A proline set within a helix lies at the center of this site on HmoA, a heme-degrading monooxygenase from Actinomycetes. The binder is a nanobody, numbered sequentially along its chain. All structures and binding effects here are computed predictions and may be mistaken.

Target sequence: MALEIALIDVVAGQEEAFEAAYREARRQLTAAGALSIRMTRGIETPTRFVLLVEWDSVETHEAFRAGEGFPIWRGLIGPHFANAPHVEHFNDVEG

Starting nanobody: QVQLQESGGGLVQAGGSLRLSCAASGNSDIFSLMGWYRQAPGKEREFVAAIWSSGRTVYADSVKGRFTISRDNAKNTVYLQMNSLKPEDTAVYYCASTEYGYWGQGTQVTVSS

A model of the two together, with the target as the first chain:
Amino acid sequence: MALEIALIDVVAGQEEAFEAAYREARRQLTAAGALSIRMTRGIETPTRFVLLVEWDSVETHEAFRAGEGFPIWRGLIGPHFANAPHVEHFNDVEG
Amino acid sequence: QVQLQESGGGLVQAGGSLRLSCAASGNSDIFSLMGWYRQAPGKEREFVAAIWSSGRTVYADSVKGRFTISRDNAKNTVYLQMNSLKPEDTAVYYCASTEYGYWGQGTQVTVSS
Repeated sequence: MALEIALIDVVAGQEEAFEAAYREARRQLTAAGALSIRMTRGIETPTRFVLLVEWDSVETHEAFRAGEGFPIWRGLIGPHFANAPHVEHFNDVEG
Repeated sequence: QVQLQESGGGLVQAGGSLRLSCAASGNSDIFSLMGWYRQAPGKEREFVAAIWSSGRTVYADSVKGRFTISRDNAKNTVYLQMNSLKPEDTAVYYCASTEYGYWGQGTQVTVSS
């Protein structure tokens, strides 16, 4: 299992439009095999969002990025980006 | 800096054809995935077609068989050949570097019945 973290800054004033776009676009992640999806909005900085997606592997997420769903996903949410998202993957720390 | 400029839009009768062009300039590292999107008045922007630098393509179901996306890597240009146009294809068409969120200003396509 790999946890994807995407830090997304949204253009000020477009936060609600971004959320609506995400709600439509998230089916692309589910269809690509996302095990869980969580979108969060910053409390201190309401224009900042963190997307958390569980994949069975980094390779599964990379396959999504190379697949037909990715341009659909980015075409819906991307117009609201203030800058390019920062994306990384993490393993669980056990204990 | 990245600039995307669409051209080739216009007024055409149903059943007709248009070819859109998107000239891309700036740092070429970000042009690996290029796409065409469209937005009709009162509707959300929707996916039309995308092309990877490898030449692999993907199309929305509504345009499959009628539209063809292509690219000329030497000219850093992406094309959309639109055939068998229908009134529902009327929209502003945008070229995008979708991975990085760069968009052109759009070109109007109007298909009259």

That proline is the target's Pro71, and the binder initially surrounds it with framework Tyr37 and Phe47 and CDR2 Ala50 and Trp52. CDR3 lies against the target's Arg65 and Arg74. Every swap below is in the binder, and each mutant is built on and compared with the incumbent, the best design so far.

Arg56Gly + Val58Leu changes two CDR2 residues: Arg56 hydrogen-bonds to the backbone of target Ala66, and Val58 packs against target Glu68. The mutant ranks far lower, with no reliable pose. Glycine cannot supply a side-chain hydrogen bond, though the larger leucine may also contribute.

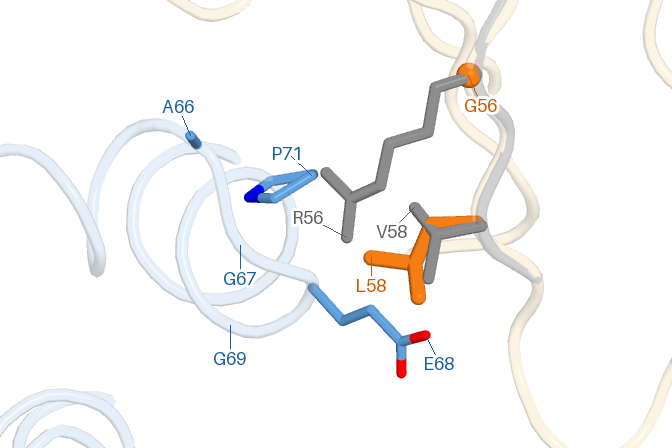
Arg56Gly + Val58Leu, overlaid on the earlier pose near Ala66 and Glu68, with old side chains gray, new ones orange and target residues blue. Dashes in these pictures mark polar contacts in a single prediction; a bond that most other predictions lack is treated as absent in the text.

Leu33Val + Arg56Leu shortens the CDR1 residue resting on target Phe70 and replaces the donor to Ala66. Predicted affinity is much lower, and the placement is uncertain. Leucine's side chain cannot donate a hydrogen bond, and valine may fall short of the ring.

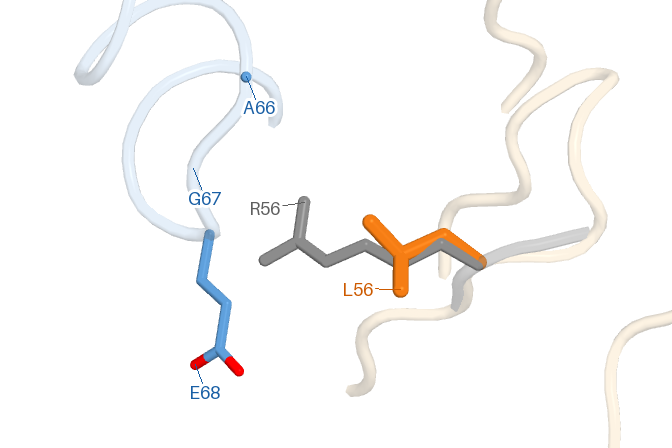
Arg56Leu, overlaid on the earlier pose near Ala66, Gly67 and Glu68.

Arg56Tyr + Val58Tyr puts aromatic rings at the CDR2 positions facing Ala66 and Glu68. It underperforms badly in silico and finds no dependable pose. Tyrosine can donate a hydrogen bond, but may lack the flexible reach and positive charge that suit a backbone carbonyl near a glutamate.

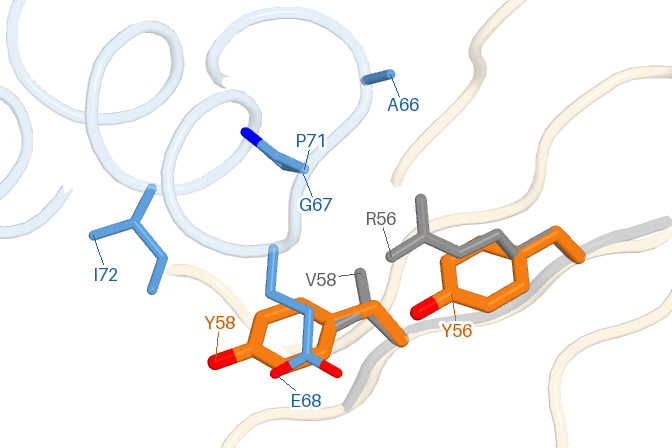
Arg56Tyr + Val58Tyr, overlaid on the earlier pose near Ala66, Glu68 and Ile72.

In Ala50Asp + Tyr100Met, the outgoing alanine packs against Pro71, while the CDR3 tyrosine only grazes target Arg74 and Ala84. Predicted binding is sharply reduced, leaving no trustworthy contacts. The likelier cause is aspartate, whose charge would be costly to bury against a proline ring.

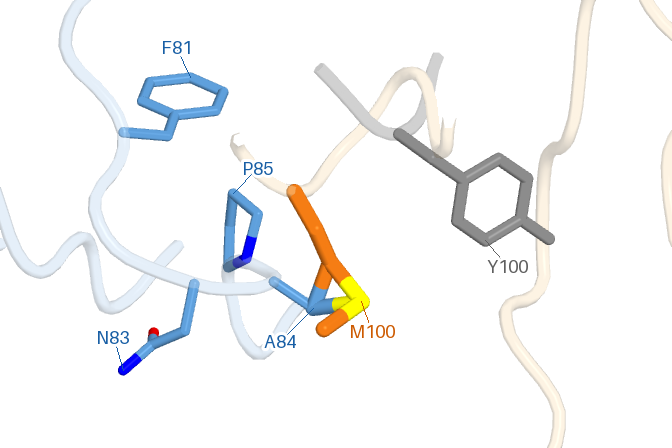
Tyr100Met near the target's Phe81, Ala84 and Pro85.

Arg56Ile + Val58His alters the hydrogen bond to Ala66 and the packing on Glu68. The pair is expected to reduce affinity greatly, and the complex is poorly defined. Loss of the donor at 56 is a recurring suspect, although it is never tested alone.

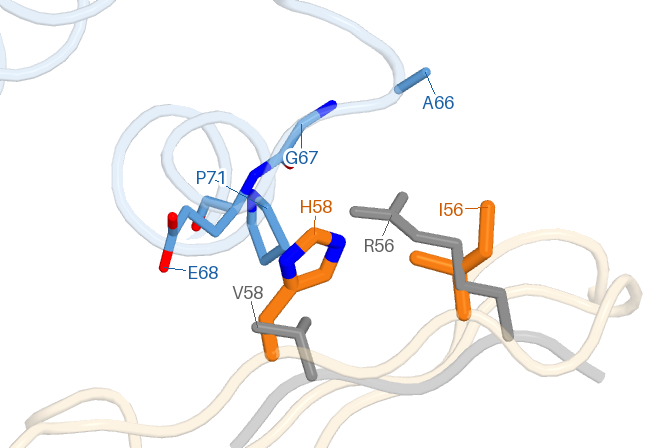
Arg56Ile + Val58His near Ala66, Gly67 and Glu68.

Leu33Tyr + Tyr100Leu enlarges the residue on Phe70 and replaces the tyrosine that brushes Arg74 and Ala84. This mutant ranks much lower, without a credible pose. A ring at 33 may crowd Phe70, which seems more consequential than losing a marginal contact at 100.

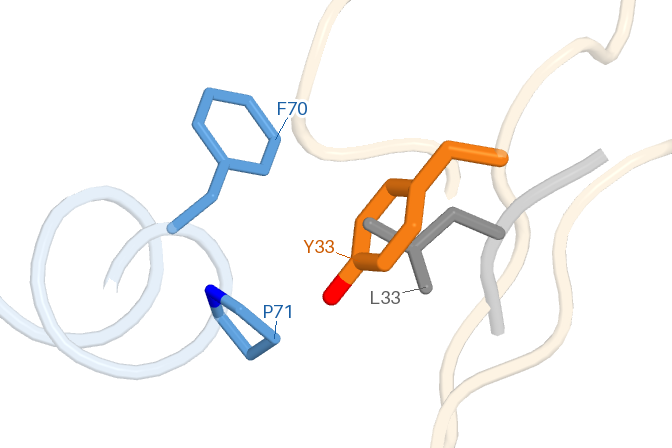
Leu33Tyr beside the target's Phe70 and Pro71.

Trp52Ile + Val58Leu replaces the indole covering target Ala66, Gly67 and Pro71, along with the valine on Glu68. Predicted affinity is lower, and no pose is convincing. Glycine leaves the target's backbone exposed, and a flat ring probably covers it better than a branched side chain.

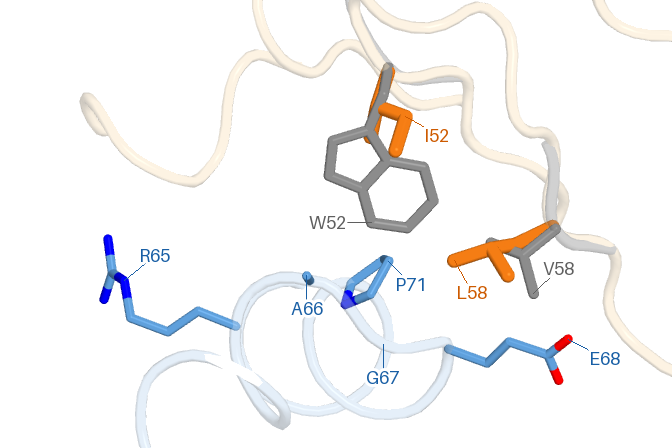
Trp52Ile + Val58Leu, overlaid on the earlier pose near Ala66, Gly67 and Glu68.

Ser28Pro + Glu99Tyr pairs a CDR1 serine that has no lasting target contact with a CDR3 glutamate that forms a salt bridge to Arg65 and a main-chain hydrogen bond to Arg74. The mutant outperforms in silico and becomes the incumbent.

Tyr99 keeps the Arg74 bond, packs against Arg65 and Phe70, and hydrogen-bonds to the Arg65 backbone. Neighboring Thr98 gains Phe70 packing and its own main-chain bond to Arg74. This closer fit plausibly outweighs an exposed salt bridge, though Pro28, still away from the target, could help by stiffening CDR1.

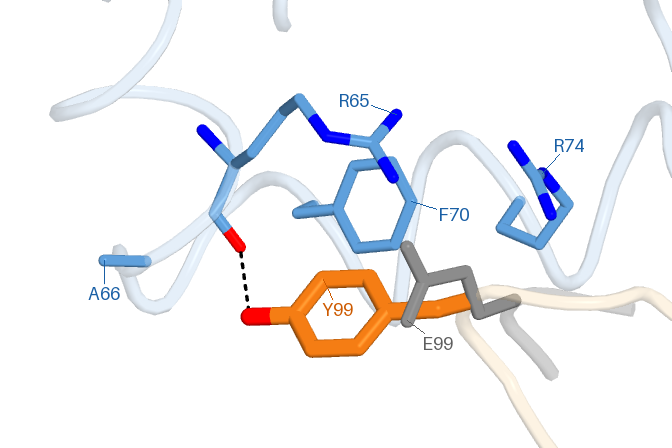
Glu99Tyr among the target's Arg65, Phe70 and Arg74.

Ala50Val + Arg56Tyr adds bulk where alanine meets Pro71 and exchanges the arginine bonded to Ala66. Predicted binding is greatly reduced, and the model cannot place the binder with confidence. Valine may crowd the proline, but tyrosine at 56 has already appeared in a poorly ranked mutant.

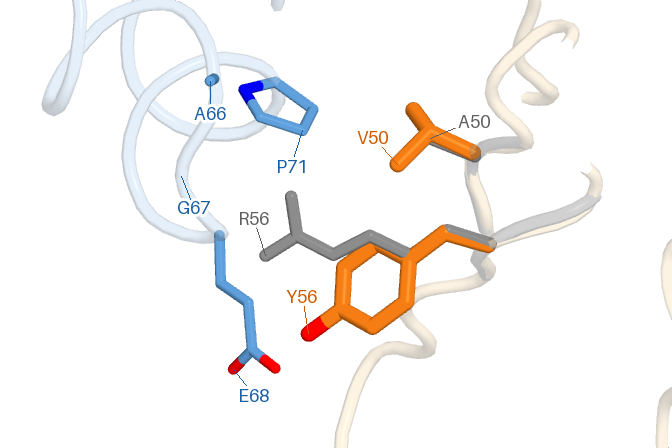
Ala50Val + Arg56Tyr, overlaid on the earlier pose near Ala66 and Pro71.

Thr98Ile + Gly101Pro changes a CDR3 threonine lying against Phe70, Pro71 and Arg74, and a glycine that scarcely reaches Arg74. The pair is expected to enhance affinity, and both swaps carry forward. Ile98 retains the threonine's packing and main-chain bond, while Pro101 meets Ala84. Isoleucine probably suits the nonpolar rings better than a hydroxyl does, and proline may preorganize the loop; their contributions cannot be separated.

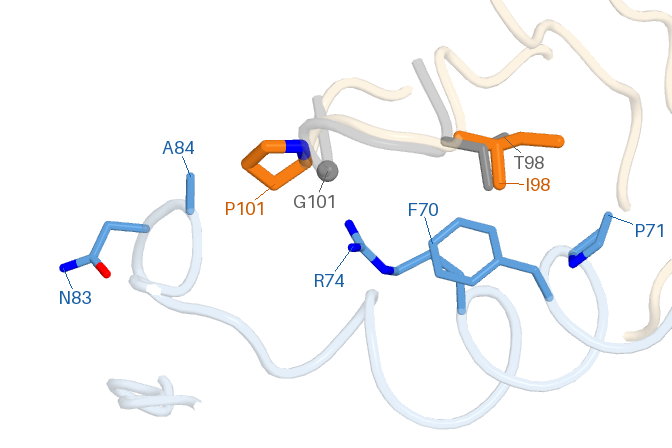
Thr98Ile + Gly101Pro near Phe70, Pro71, Arg74 and Ala84.

Ile98Gln + Tyr99Trp replaces the isoleucine on Phe70, Pro71 and Arg74 and the tyrosine on Arg65 and Phe70. It ranks far below the incumbent, with no settled pose. Glutamine may bring too much polarity to this patch, and tryptophan may be too wide for the tyrosine's place.

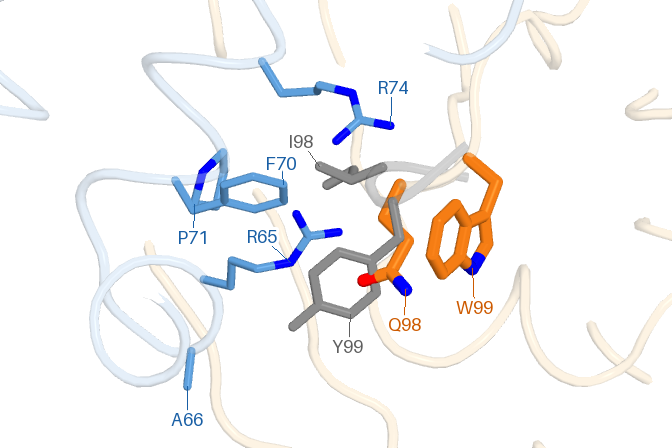
Ile98Gln + Tyr99Trp near Arg65, Phe70, Pro71 and Arg74.

Ile98Val + Tyr99His makes the same residues smaller, at their contacts with Arg65, Phe70, Pro71 and Arg74. Predicted affinity is lower. Both keep their packing partners, His99 hydrogen-bonds to Arg65 in place of tyrosine's bond to its backbone, and binder Trp52 gains Pro71 packing. The contacts offer little explanation, though smaller side chains may bury less surface.

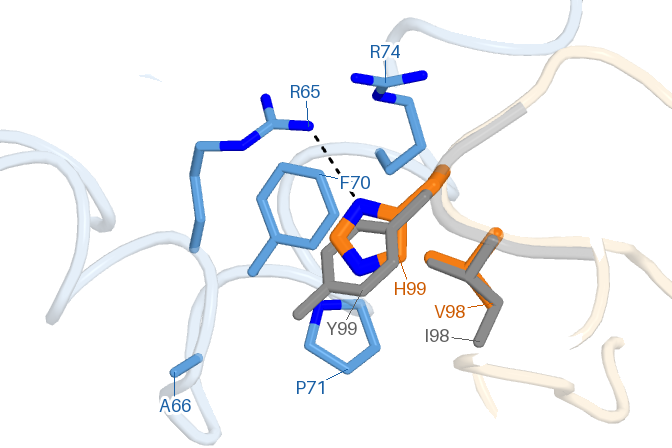
Ile98Val + Tyr99His near Arg65, Phe70, Pro71 and Arg74.

Ile30Ala + Tyr100Asn involves a CDR1 isoleucine with no steady target contact and the tyrosine that skims Arg74. Predicted binding is improved, making this the incumbent. Ala30 stays off the target, and Asn100 only brushes Arg74, Ala84 and Pro85. Pro101, however, leaves Ala84 and gains packing on target Arg74 and Gly78, so the benefit may come indirectly from a reseated CDR3.

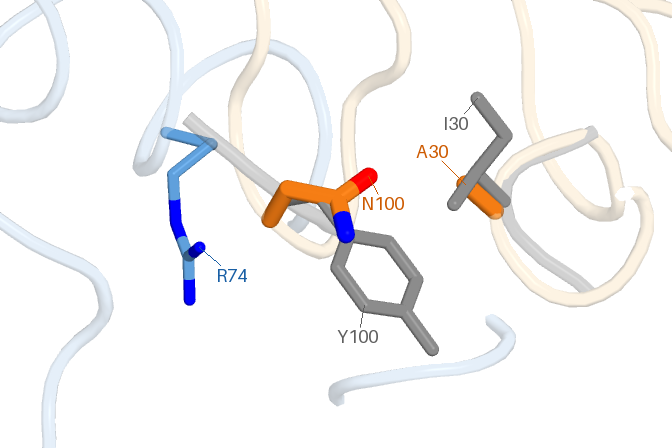
Ile30Ala + Tyr100Asn, with the target's Arg74.

Arg56Lys + Tyr99Glu exchanges the donor to Ala66 for another cation and returns the residue on Arg65 and Phe70 to glutamate. The mutant underperforms in silico. Lys56 preserves the Ala66 bond. Glu99 keeps Phe70 packing and the main-chain bond to Arg74, but loses Arg65 without restoring the original salt bridge. That loss is the likelier cause, though lysine may share the cost.

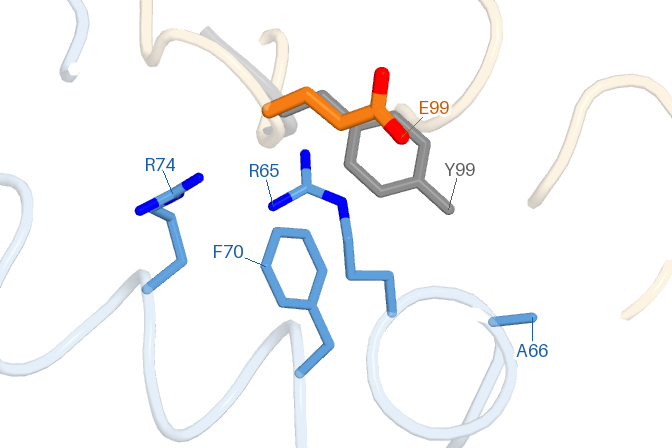
Tyr99Glu near Arg65, Phe70 and Arg74.

Ala30Ser + Trp52Tyr changes an alanine clear of the target and the tryptophan lying over Ala66 and Gly67. It ranks lower. Ser30 makes no steady contact, while Tyr52 packs on Ala66 and hydrogen-bonds to the backbone of Arg65 and Ala66, but loses Gly67. The indole's broad coverage may be worth more than the added bonds.

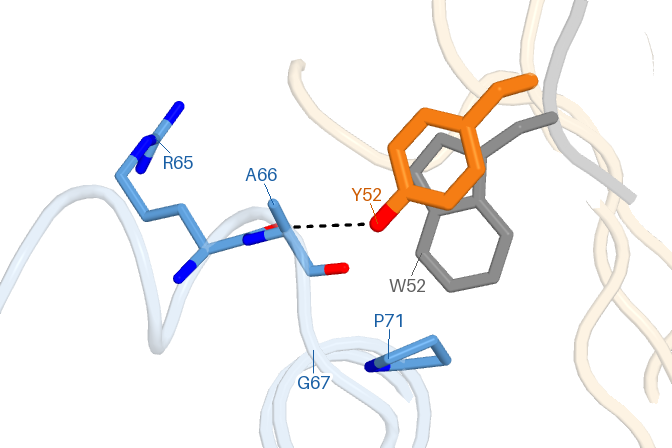
Trp52Tyr near Arg65, Ala66 and Gly67.

Trp52Leu + Pro101Gly removes the indole from Ala66 and Gly67 and the proline from target Arg74, Gly78 and Phe81. These swaps are expected to reduce affinity substantially, and no reliable pose emerges. Less coverage of the target's backbone and a more flexible CDR3 could each contribute.

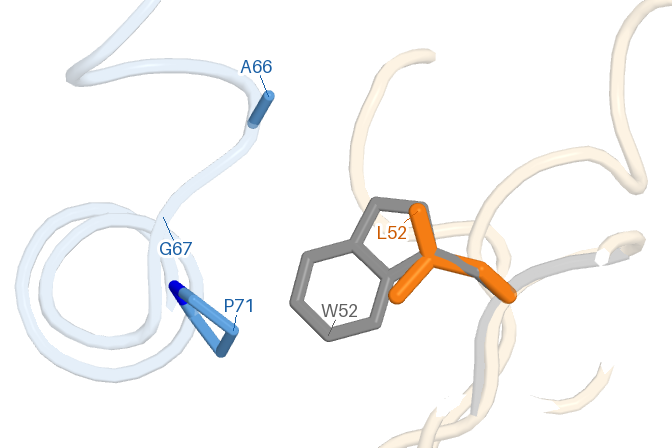
Trp52Leu, overlaid on the earlier pose near Ala66, Gly67 and Pro71.

The best design overall carries Ser28Pro + Ile30Ala + Thr98Ile + Glu99Tyr + Tyr100Asn + Gly101Pro. It ranks far higher than the start, and its interface is predicted with confidence.

Final nanobody: QVQLQESGGGLVQAGGSLRLSCAASGNPDAFSLMGWYRQAPGKEREFVAAIWSSGRTVYADSVKGRFTISRDNAKNTVYLQMNSLKPEDTAVYYCASIYNPYWGQGTQVTVSS

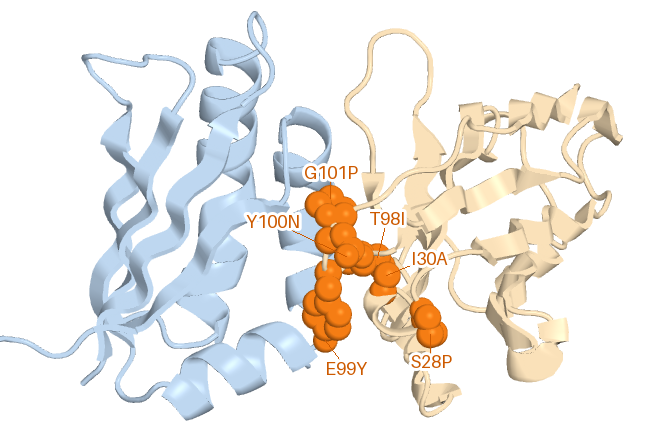
The final complex, with the target pale blue, the binder pale orange and side chains that differ from the start as orange spheres.

The predictions favor close, largely nonpolar packing around the target's Phe70 and Pro71, edged by hydrogen bonds to its backbone. On the binder, that means leucine at 33, a small alanine at 50 and isoleucine at 98. Tyrosine at 99 spans Arg65 and Phe70 while its main chain holds Arg74, and proline at 101 rests on Arg74, Gly78 and Phe81. CDR2 fares best with tryptophan at 52 over Ala66 and Gly67, a long cationic donor at 56 and valine at 58. Framework Tyr37, Phe47, Arg45 and Trp103 complete the surface from Pro71 to Pro79, though none was varied. Positions 28, 30 and 100 contribute little direct contact.

Because every swap came paired, the cautions are inferences. The predictions disfavor charge or bulk at 50, resizing 33 or 58, a smaller side chain at 52 and an uncharged one at 56. They also weigh against a polar residue at 98, and against giving up tyrosine's fit at 99 simply to offer Arg65 an opposite charge.